Side-chain replacements in a minibinder against an ASCH domain-containing protein

The target is an ASCH domain-containing protein from Alphaproteobacteria.

Target sequence: MMVAYSFQKRFAPQILAGTKRQTIRLPRKRHARPGEKLQLFTGMRTRHCMKIIPDPFCTVVLPISIRLSARSIVEVEIGTWSSGRWTQVADLDKFARQDGFSDIADMSGFWARAHGDVEYFNGALICWYPDESAEATA

Starting binder sequence: QDPDRYFELFKKAARLAFTLNKKYPDASDDFALEFWQFMFNSPSSSSSFSGSSEELEEFLKKLKEALAELQ

Predicted structure:
């Protein structure tokens, strides 16, 4: 069955444009799996709920560890669920832009407001591929 | 090649990675991480995606070979 994710309205234009193709979430009983379709909404569980794009295919679901120091993200690692491998994100500003922020400072501020003063955030990175055929006009 | 061919190759790679993840969960995580590294973690690219259609075909070939070895 399709898994749904809700987004703040600030991210909807970037999801619609295809420049944000991922989300980072806390662990839950069931995240999406690669090859499944996702549902992406703003205002989920409200009467203002709106689907942002046609349901895309999930491409990646991997563990993520974000390390913060003094409310700033200083390291991001993407890992595997079973083999214990981790690799470091090479460019934090690029990673932040891929997640819908202007840079790592913007992402850090958002993270501190959402999760408080934590040293580590551990969760899942969920990526998708937007439906380019919906209206890819030259 | 054009964006339509690239998009179709991308979908094939994602579906094959899902097949590997479902059938061979212990082996598939490394391929999923390699896919993410290939598509998203390039230090030289400013876009959300990196790599060409040719590179994506190469990655697809690696996934198909991995699936064949596990069978």
């Amino acid at each position: 069955m399709m898994v749904a994710y809700s987004f703040q309205k600030r991210f909807a234009p970037q999801i619609l444009a295809g420049t944000k193709r991922q989300t980072i979430r806390l662990p839950r009983k069931r995240h999406a799996r690669p090859g499944e379709k996702l549902q992406l909404f703003t205002g989920m569980r409200t009467r203002h709920c709106m689907k942002i794009i046609p349901d895309p295919f999930c491409t990646v679901v991997l563990p993520i560890s974000i390390r913060l120091s003094a409310r700033s993200i200083v390291e991001v690692e993407i890992g595997t669920w079973s083999s214990g491998r981790w690799t470091q994100v090479a460019d934090l500003d690029k990673f932040a832009r891929q997640d819908g922020f202007s840079d790592i400072a913007d992402m850090s501020g958002f993270w501190a407001r959402a999760h408080g003063d934590v040293e580590y955030f551990n969760g899942a990175l969920i990526c998708w591929y937007p439906d380019e055929s919906a209206e890819a006009t030259a | 090649q054009d964006p339509d061919r690239y998009f179709e190759l991308f979908k094939k790679a994602a579906r094959l990675a899902f097949t590997l993840n479902k059938k061979y969960p212990d082996a598939s995580d490394d391929f999923a991480l390699e896919f993410w590294q290939f598509m998203f973690n390039s230090p030289s690219s400013s876009s959300s995606f990196s790599g060409s259609s040719e590179e994506l075909e190469e990655f697809l070939k690696k996934l198909k070979e991995a699936l064949a070895e596990l069978q």

All structures and binding effects here are computed, not measured.

1. The first trial is F7Q. Phe7, in the binder's first helix, rests against target loop residues Tyr129, Asp131 and Glu132. The predicted effect is neutral, and the starting design remains the template. Gln7 only grazes those residues, suggesting that the ring's packing contributes little.

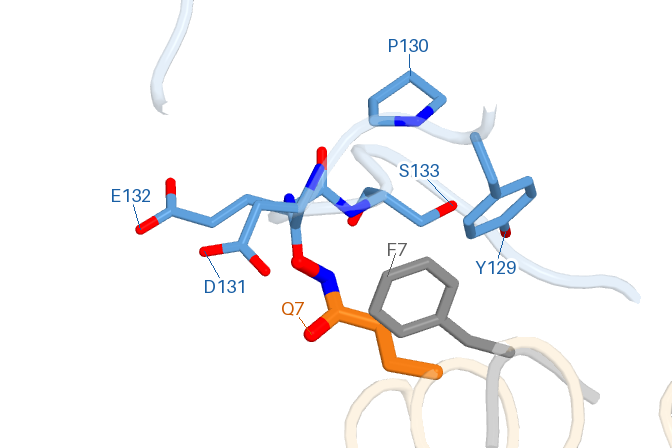
F7Q near target Tyr129, Asp131 and Glu132, with the old side chain gray, the new one orange and target residues blue. Only one of the repeated predictions is pictured each time, with dashes for its possible hydrogen bonds; only those that persist from model to model count as bonds in the text.

2. D26K/M39Q alters the binder's second helix, where Asp26 brushes target Ser82 and Met39 has no lasting contact. The predicted effect is positive, so this becomes the template. Lys26 stays peripheral, while Gln39 hydrogen-bonds to Thr59 on a target strand. Pairing an amide with that hydroxyl plausibly helps, although neither replacement is tried alone.

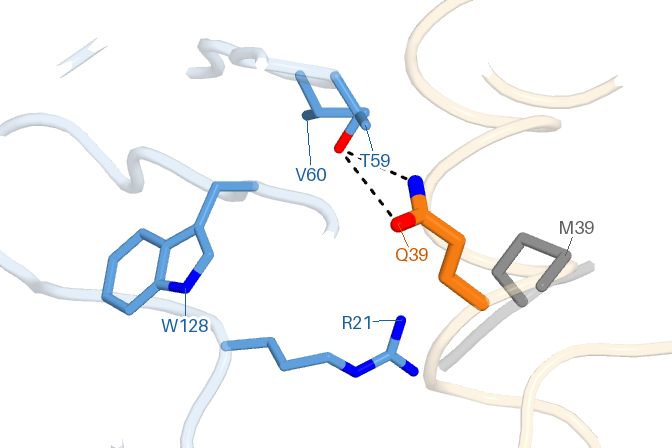
M39Q with target Arg21, Thr59, Val60 and Trp128.

3. S42N replaces a binder loop serine whose backbone hydrogen-bonds to target Lys94. The trial is predicted to be neutral. The pose shifts, Asn42 just reaches target Arg21, and the backbone of binder Phe40 bonds to Lys94 instead, perhaps compensating.

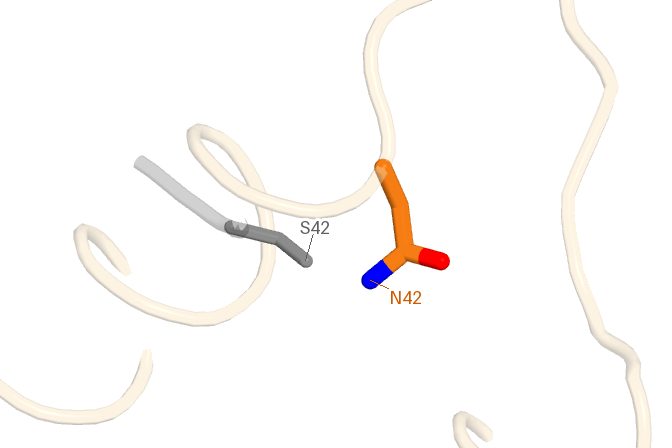
S42N, with the old binder laid onto the new pose and no target residue near enough to draw.

4. In F35T/S46D, the binder's second-helix Phe35 packs against target Thr59 and Val60, while its loop residue Ser46 skims target Lys94 and Gln98. The predicted effect is negative. No reliable pose emerges, so lost aromatic packing and the added charge both remain possible causes.

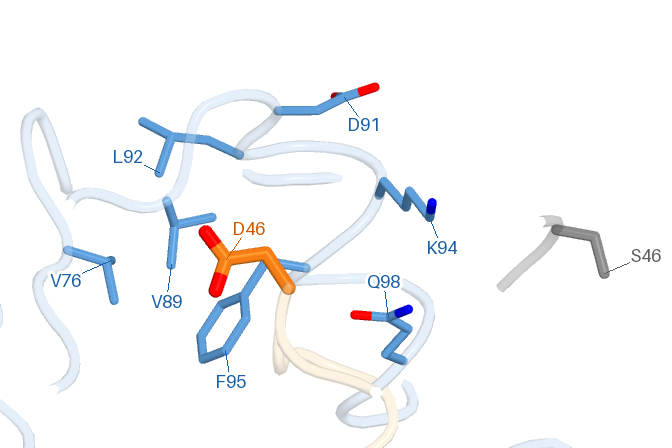
S46D laid onto the template's pose, near target Asp91, Lys94, Phe95 and Gln98.

5. A14I enlarges a first-helix alanine that lightly touches target Pro34, Gly35 and Cys58. The prediction shows no real change. Ile14 packs against target Phe57, Thr59 and Tyr129, but binder Tyr6 leaves Tyr129. There seems to be room for a branched side chain without a net reward.

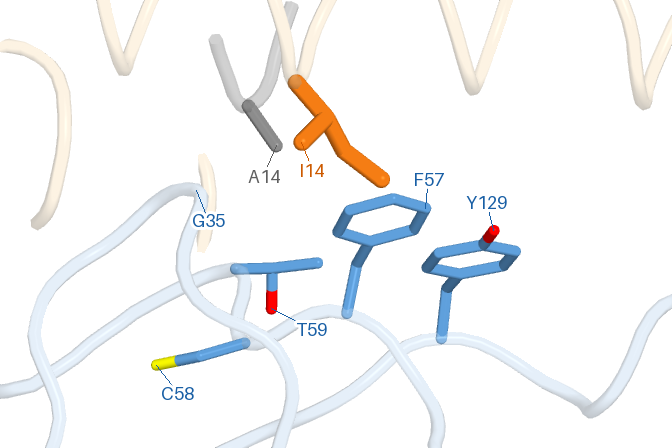
A14I with target Gly35, Phe57, Cys58, Thr59 and Tyr129.

6. F7A/F40H replaces two binder rings. Phe7 lies against target Tyr129, Asp131 and Glu132; second-helix Phe40 meets target Arg21, Gln98 and Cys127, with a backbone bond to Gln98. Together they have a neutral predicted effect. Ala7 keeps little contact, while His40 packs and hydrogen-bonds with Gln98 and makes a backbone bond to target Lys94. A polar ring apparently fits these polar neighbors.

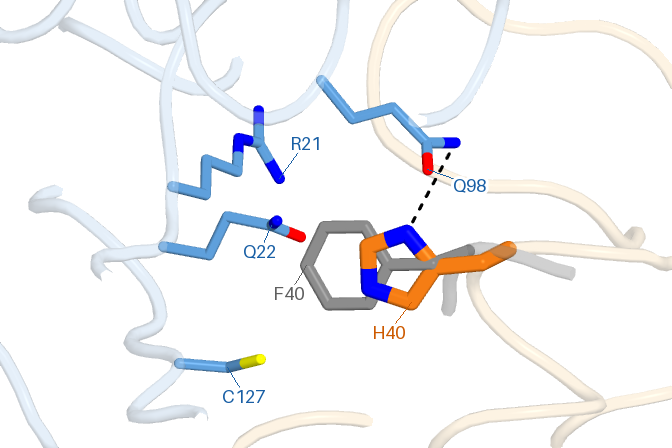
F40H with target Arg21, Gln22, Gln98 and Cys127.

7. F10D/A14G changes the first helix, where binder Phe10 packs against target Thr59 and Tyr129 and Ala14 sits at the edge of target Pro34, Gly35 and Cys58. This pair is negative in the prediction, and the binder cannot be placed with confidence. Exchanging a packing ring for a charge could be responsible, as could glycine's tendency to loosen helices.

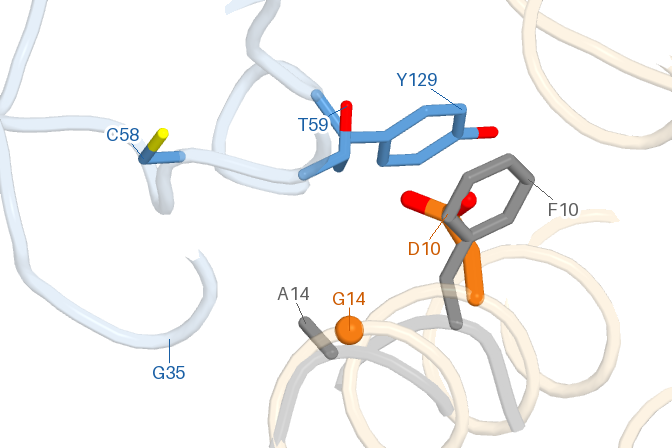
F10D/A14G laid onto the template's pose, with target Gly35, Cys58, Thr59 and Tyr129.

8. P25A replaces a proline at the start of the binder's second helix, in faint contact with target Ser82. The predicted effect is negative, with no dependable pose. So slight a contact does not explain this; proline's rigidity may help position the helix.

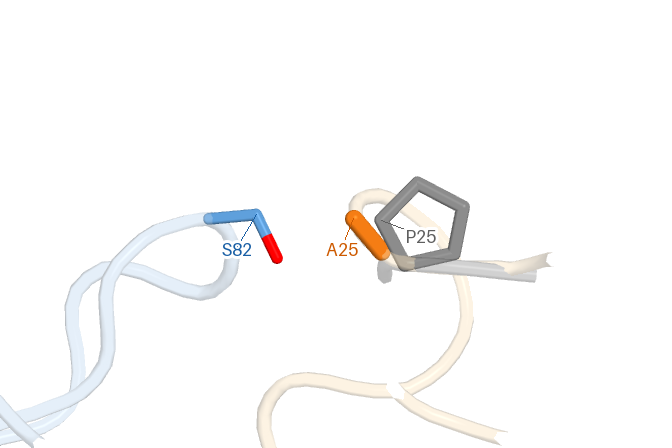
P25A laid onto the template's pose, beside target Ser82.

9. W36H concerns the middle of the second helix, where binder Trp36 sits on a hydrophobic patch of target Val60, Ile78, Val89 and Leu125. The predicted effect is strongly positive, making this the new template. His36 keeps all but Val89, the pose shifts, and binder Phe18 gains packing against target Gly35, Cys58 and Thr59. The smaller ring may let the first helix settle more snugly.

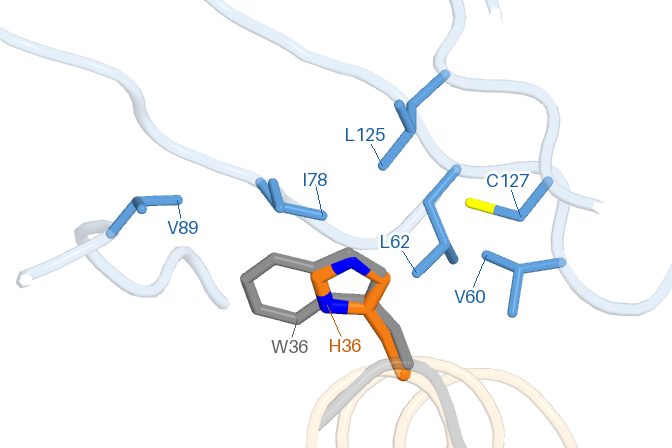
W36H with target Val60, Leu62, Ile78, Val89, Leu125 and Cys127.

10. One helical turn away, L33F replaces a binder leucine nestled against target Leu62, Ile78, Thr80 and Arg85. Here the prediction is negative. Phe33 retains Thr80 and Arg85 and reaches target Gly79 and Thr87, but loses Leu62 and Ile78. The larger, flat ring probably fits those aliphatic side chains less well.

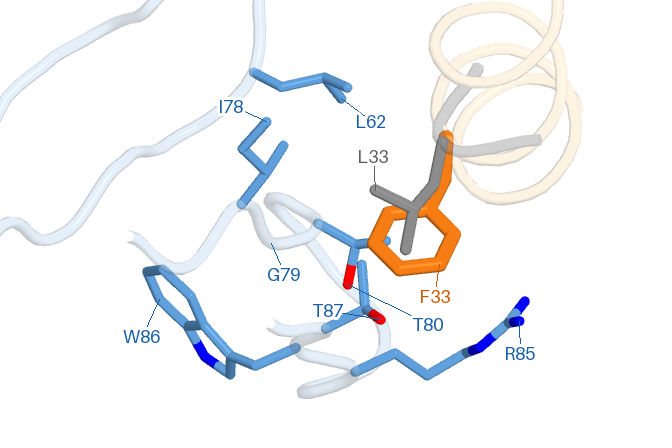
L33F with target Leu62, Ile78, Gly79, Thr80, Arg85 and Thr87.

11. F35W/Q37T replaces two second-helix residues that make only light contact in this template, Phe35 with target Thr59 and Val60, and Gln37 with target Thr87. A large negative effect is predicted. Trp35 packs against both of its neighbors and Thr37 has no steady partner. The pose moves, binder Phe18 loses target Cys58 and Thr59, and binder Gln39 loses its bond to the backbone of target Trp128. The bulky indole may displace the binder, though threonine's poor helix preference could also matter.

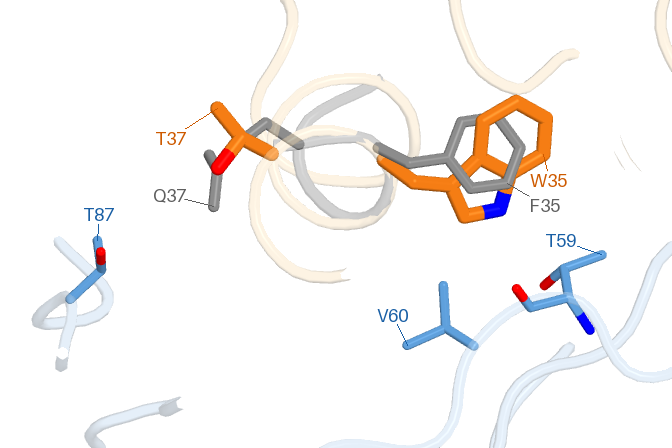
F35W/Q37T with target Thr59, Val60 and Thr87.

12. F18Q/L33E involves both binder helices. Phe18 covers target Pro34, Gly35, Cys58 and Thr59, and Leu33 meets target Leu62, Ile78, Thr80 and Arg85. The predicted effect is strongly negative. Gln18 packs only against target Phe57. Glu33 forms a salt bridge with Arg85 and a hydrogen bond with target Thr87, but leaves Leu62 and Ile78, while binder Asp30 loses its own bridge to Arg85. The polar bonds seem unable to make up for nonpolar packing lost at two sites.

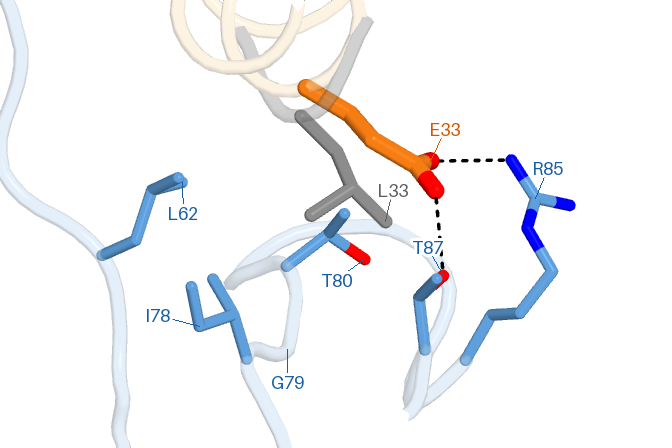
L33E with target Leu62, Ile78, Thr80, Arg85 and Thr87.

13. F7I returns to binder Phe7, now resting on target Tyr129. Its predicted effect is neutral. Ile7 keeps that contact, consistent with the earlier signs that this position does not need a ring.

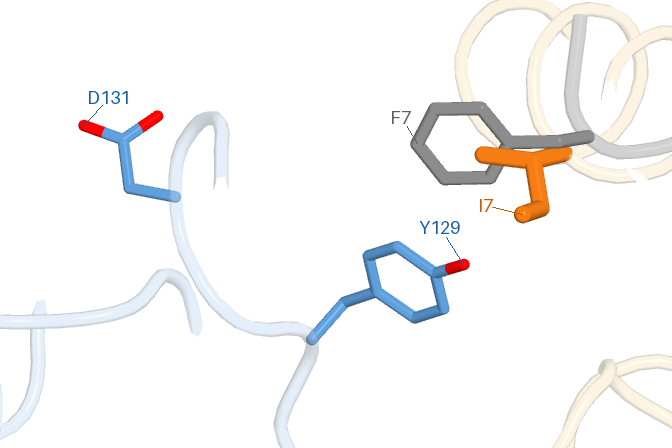
F7I with target Tyr129 and Asp131.

14. In F35L/N41W, binder Phe35 grazes target Thr59 and Val60, and Asn41, at the end of the second helix, hydrogen-bonds to target Lys94. The pair comes out strongly negative in the prediction. Leu35 packs against Val60, while Trp41 loses the bond and only skims target Arg21 and Tyr129. The pose shifts, again taking binder Phe18 off target Cys58 and Thr59. That may be the cost, but the two replacements cannot be separated.

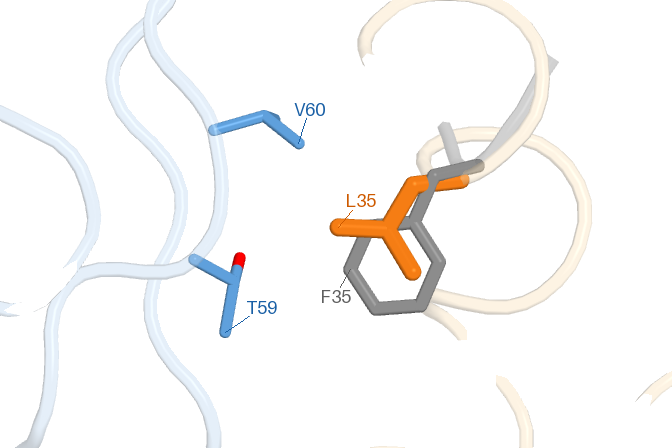
F35L with target Thr59 and Val60.

15. D30E lengthens a second-helix side chain that hydrogen-bonds to target Ser83 and forms a salt bridge with target Arg85. The predicted effect is positive, and the variant becomes the template. Glu30 gives up both bonds and hardly reaches Arg85, while binder Ala32 gains packing against target Leu62, and binder Phe35 and Gln39 against target Val60. Releasing the loop contacts may seat the helix better, and glutamate also favors helices more than aspartate does.

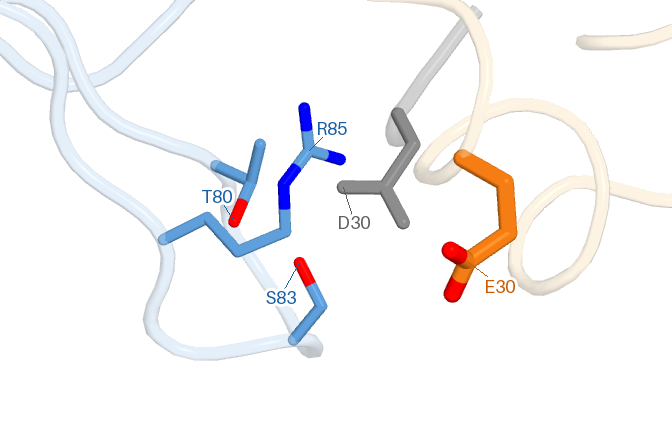
D30E with target Thr80, Ser83 and Arg85.

16. K11Q removes the charge from a first-helix lysine lying against target Tyr129. The prediction is strongly negative. Gln11 makes only glancing contact with Tyr129 and target Glu132, and second-helix packing rearranges, with binder Ala32 leaving target Leu62. Lysine's long chain and positive charge probably suit a tyrosine ring in an acidic loop.

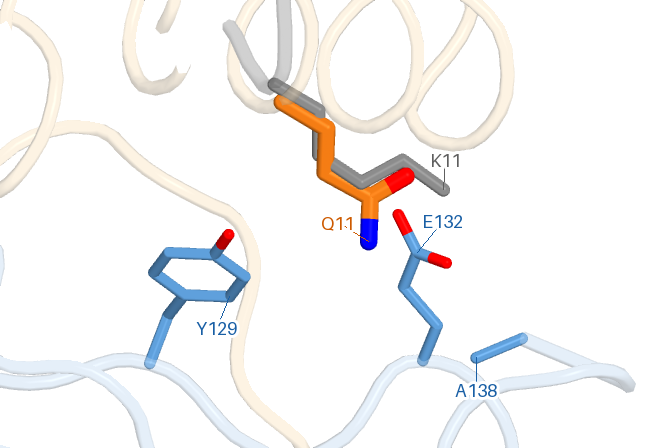
K11Q with target Tyr129, Glu132 and Ala138.

17. F18N replaces the binder ring spanning target Pro34, Gly35, Cys58 and Thr59. It has a large negative predicted effect. Asn18 still packs against Pro34 and Gly35 and hydrogen-bonds to the Pro34 backbone, but no longer packs against Cys58 or Thr59. A small amide apparently cannot substitute for the ring's broad nonpolar face.

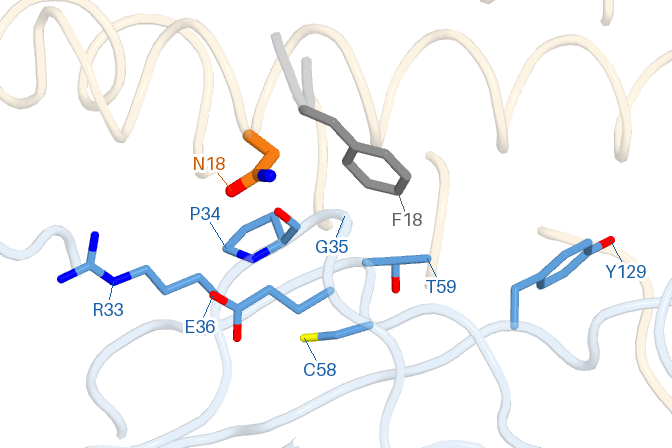
F18N with target Pro34, Gly35, Cys58 and Thr59.

The best design overall is the template from trial 15, carrying D26K/D30E/W36H/M39Q. It has a confidently modelled interface and is predicted to be far better than the start.

Final binder sequence: QDPDRYFELFKKAARLAFTLNKKYPKASDEFALEFHQFQFNSPSSSSSFSGSSEELEEFLKKLKEALAELQ

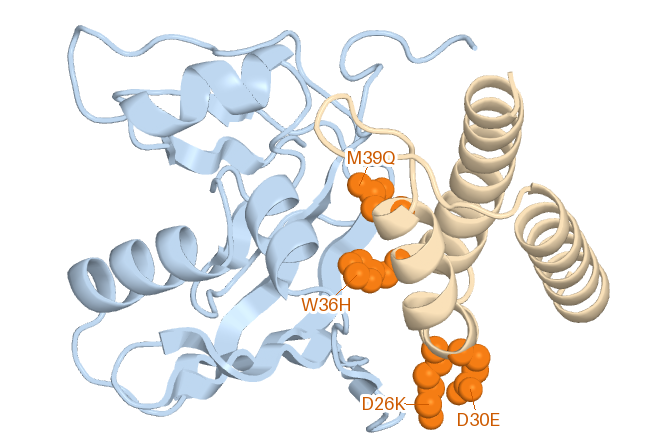
The final complex, with the target pale blue, the binder pale orange and side chains that differ from the start as orange spheres.

Against this target, the predictions favor two helices seated together, with side chains sized to fit. On the binder's first helix, they favor an aromatic Phe18 over target Pro34, Gly35, Cys58 and Thr59, and a long, positive Lys11 against target Tyr129. Binder positions 7 and 14 have some latitude, with isoleucine tolerated at either.

On the second helix, they favor aliphatic Leu33 near target Ile78, the compact ring of His36 over tryptophan, Glu30 over aspartate, and keeping Pro25. Binder Gln39, which bonds to target Thr59 and the Trp128 backbone, looks useful, although it arrives together with Lys26. In the final model, binder Asp29 also hydrogen-bonds to the target loop from Thr80 to Ser83, and the Phe40 backbone to target Arg21, Lys94 and Gln98. Keeping binder Phe10 and Phe35 is prudent, though the evidence comes only from paired replacements.

The predictions argue against small polar residues at binder position 18, glutamine at 11, bulky rings at 33 and 36, and giving up nonpolar packing merely to add a hydrogen bond or salt bridge.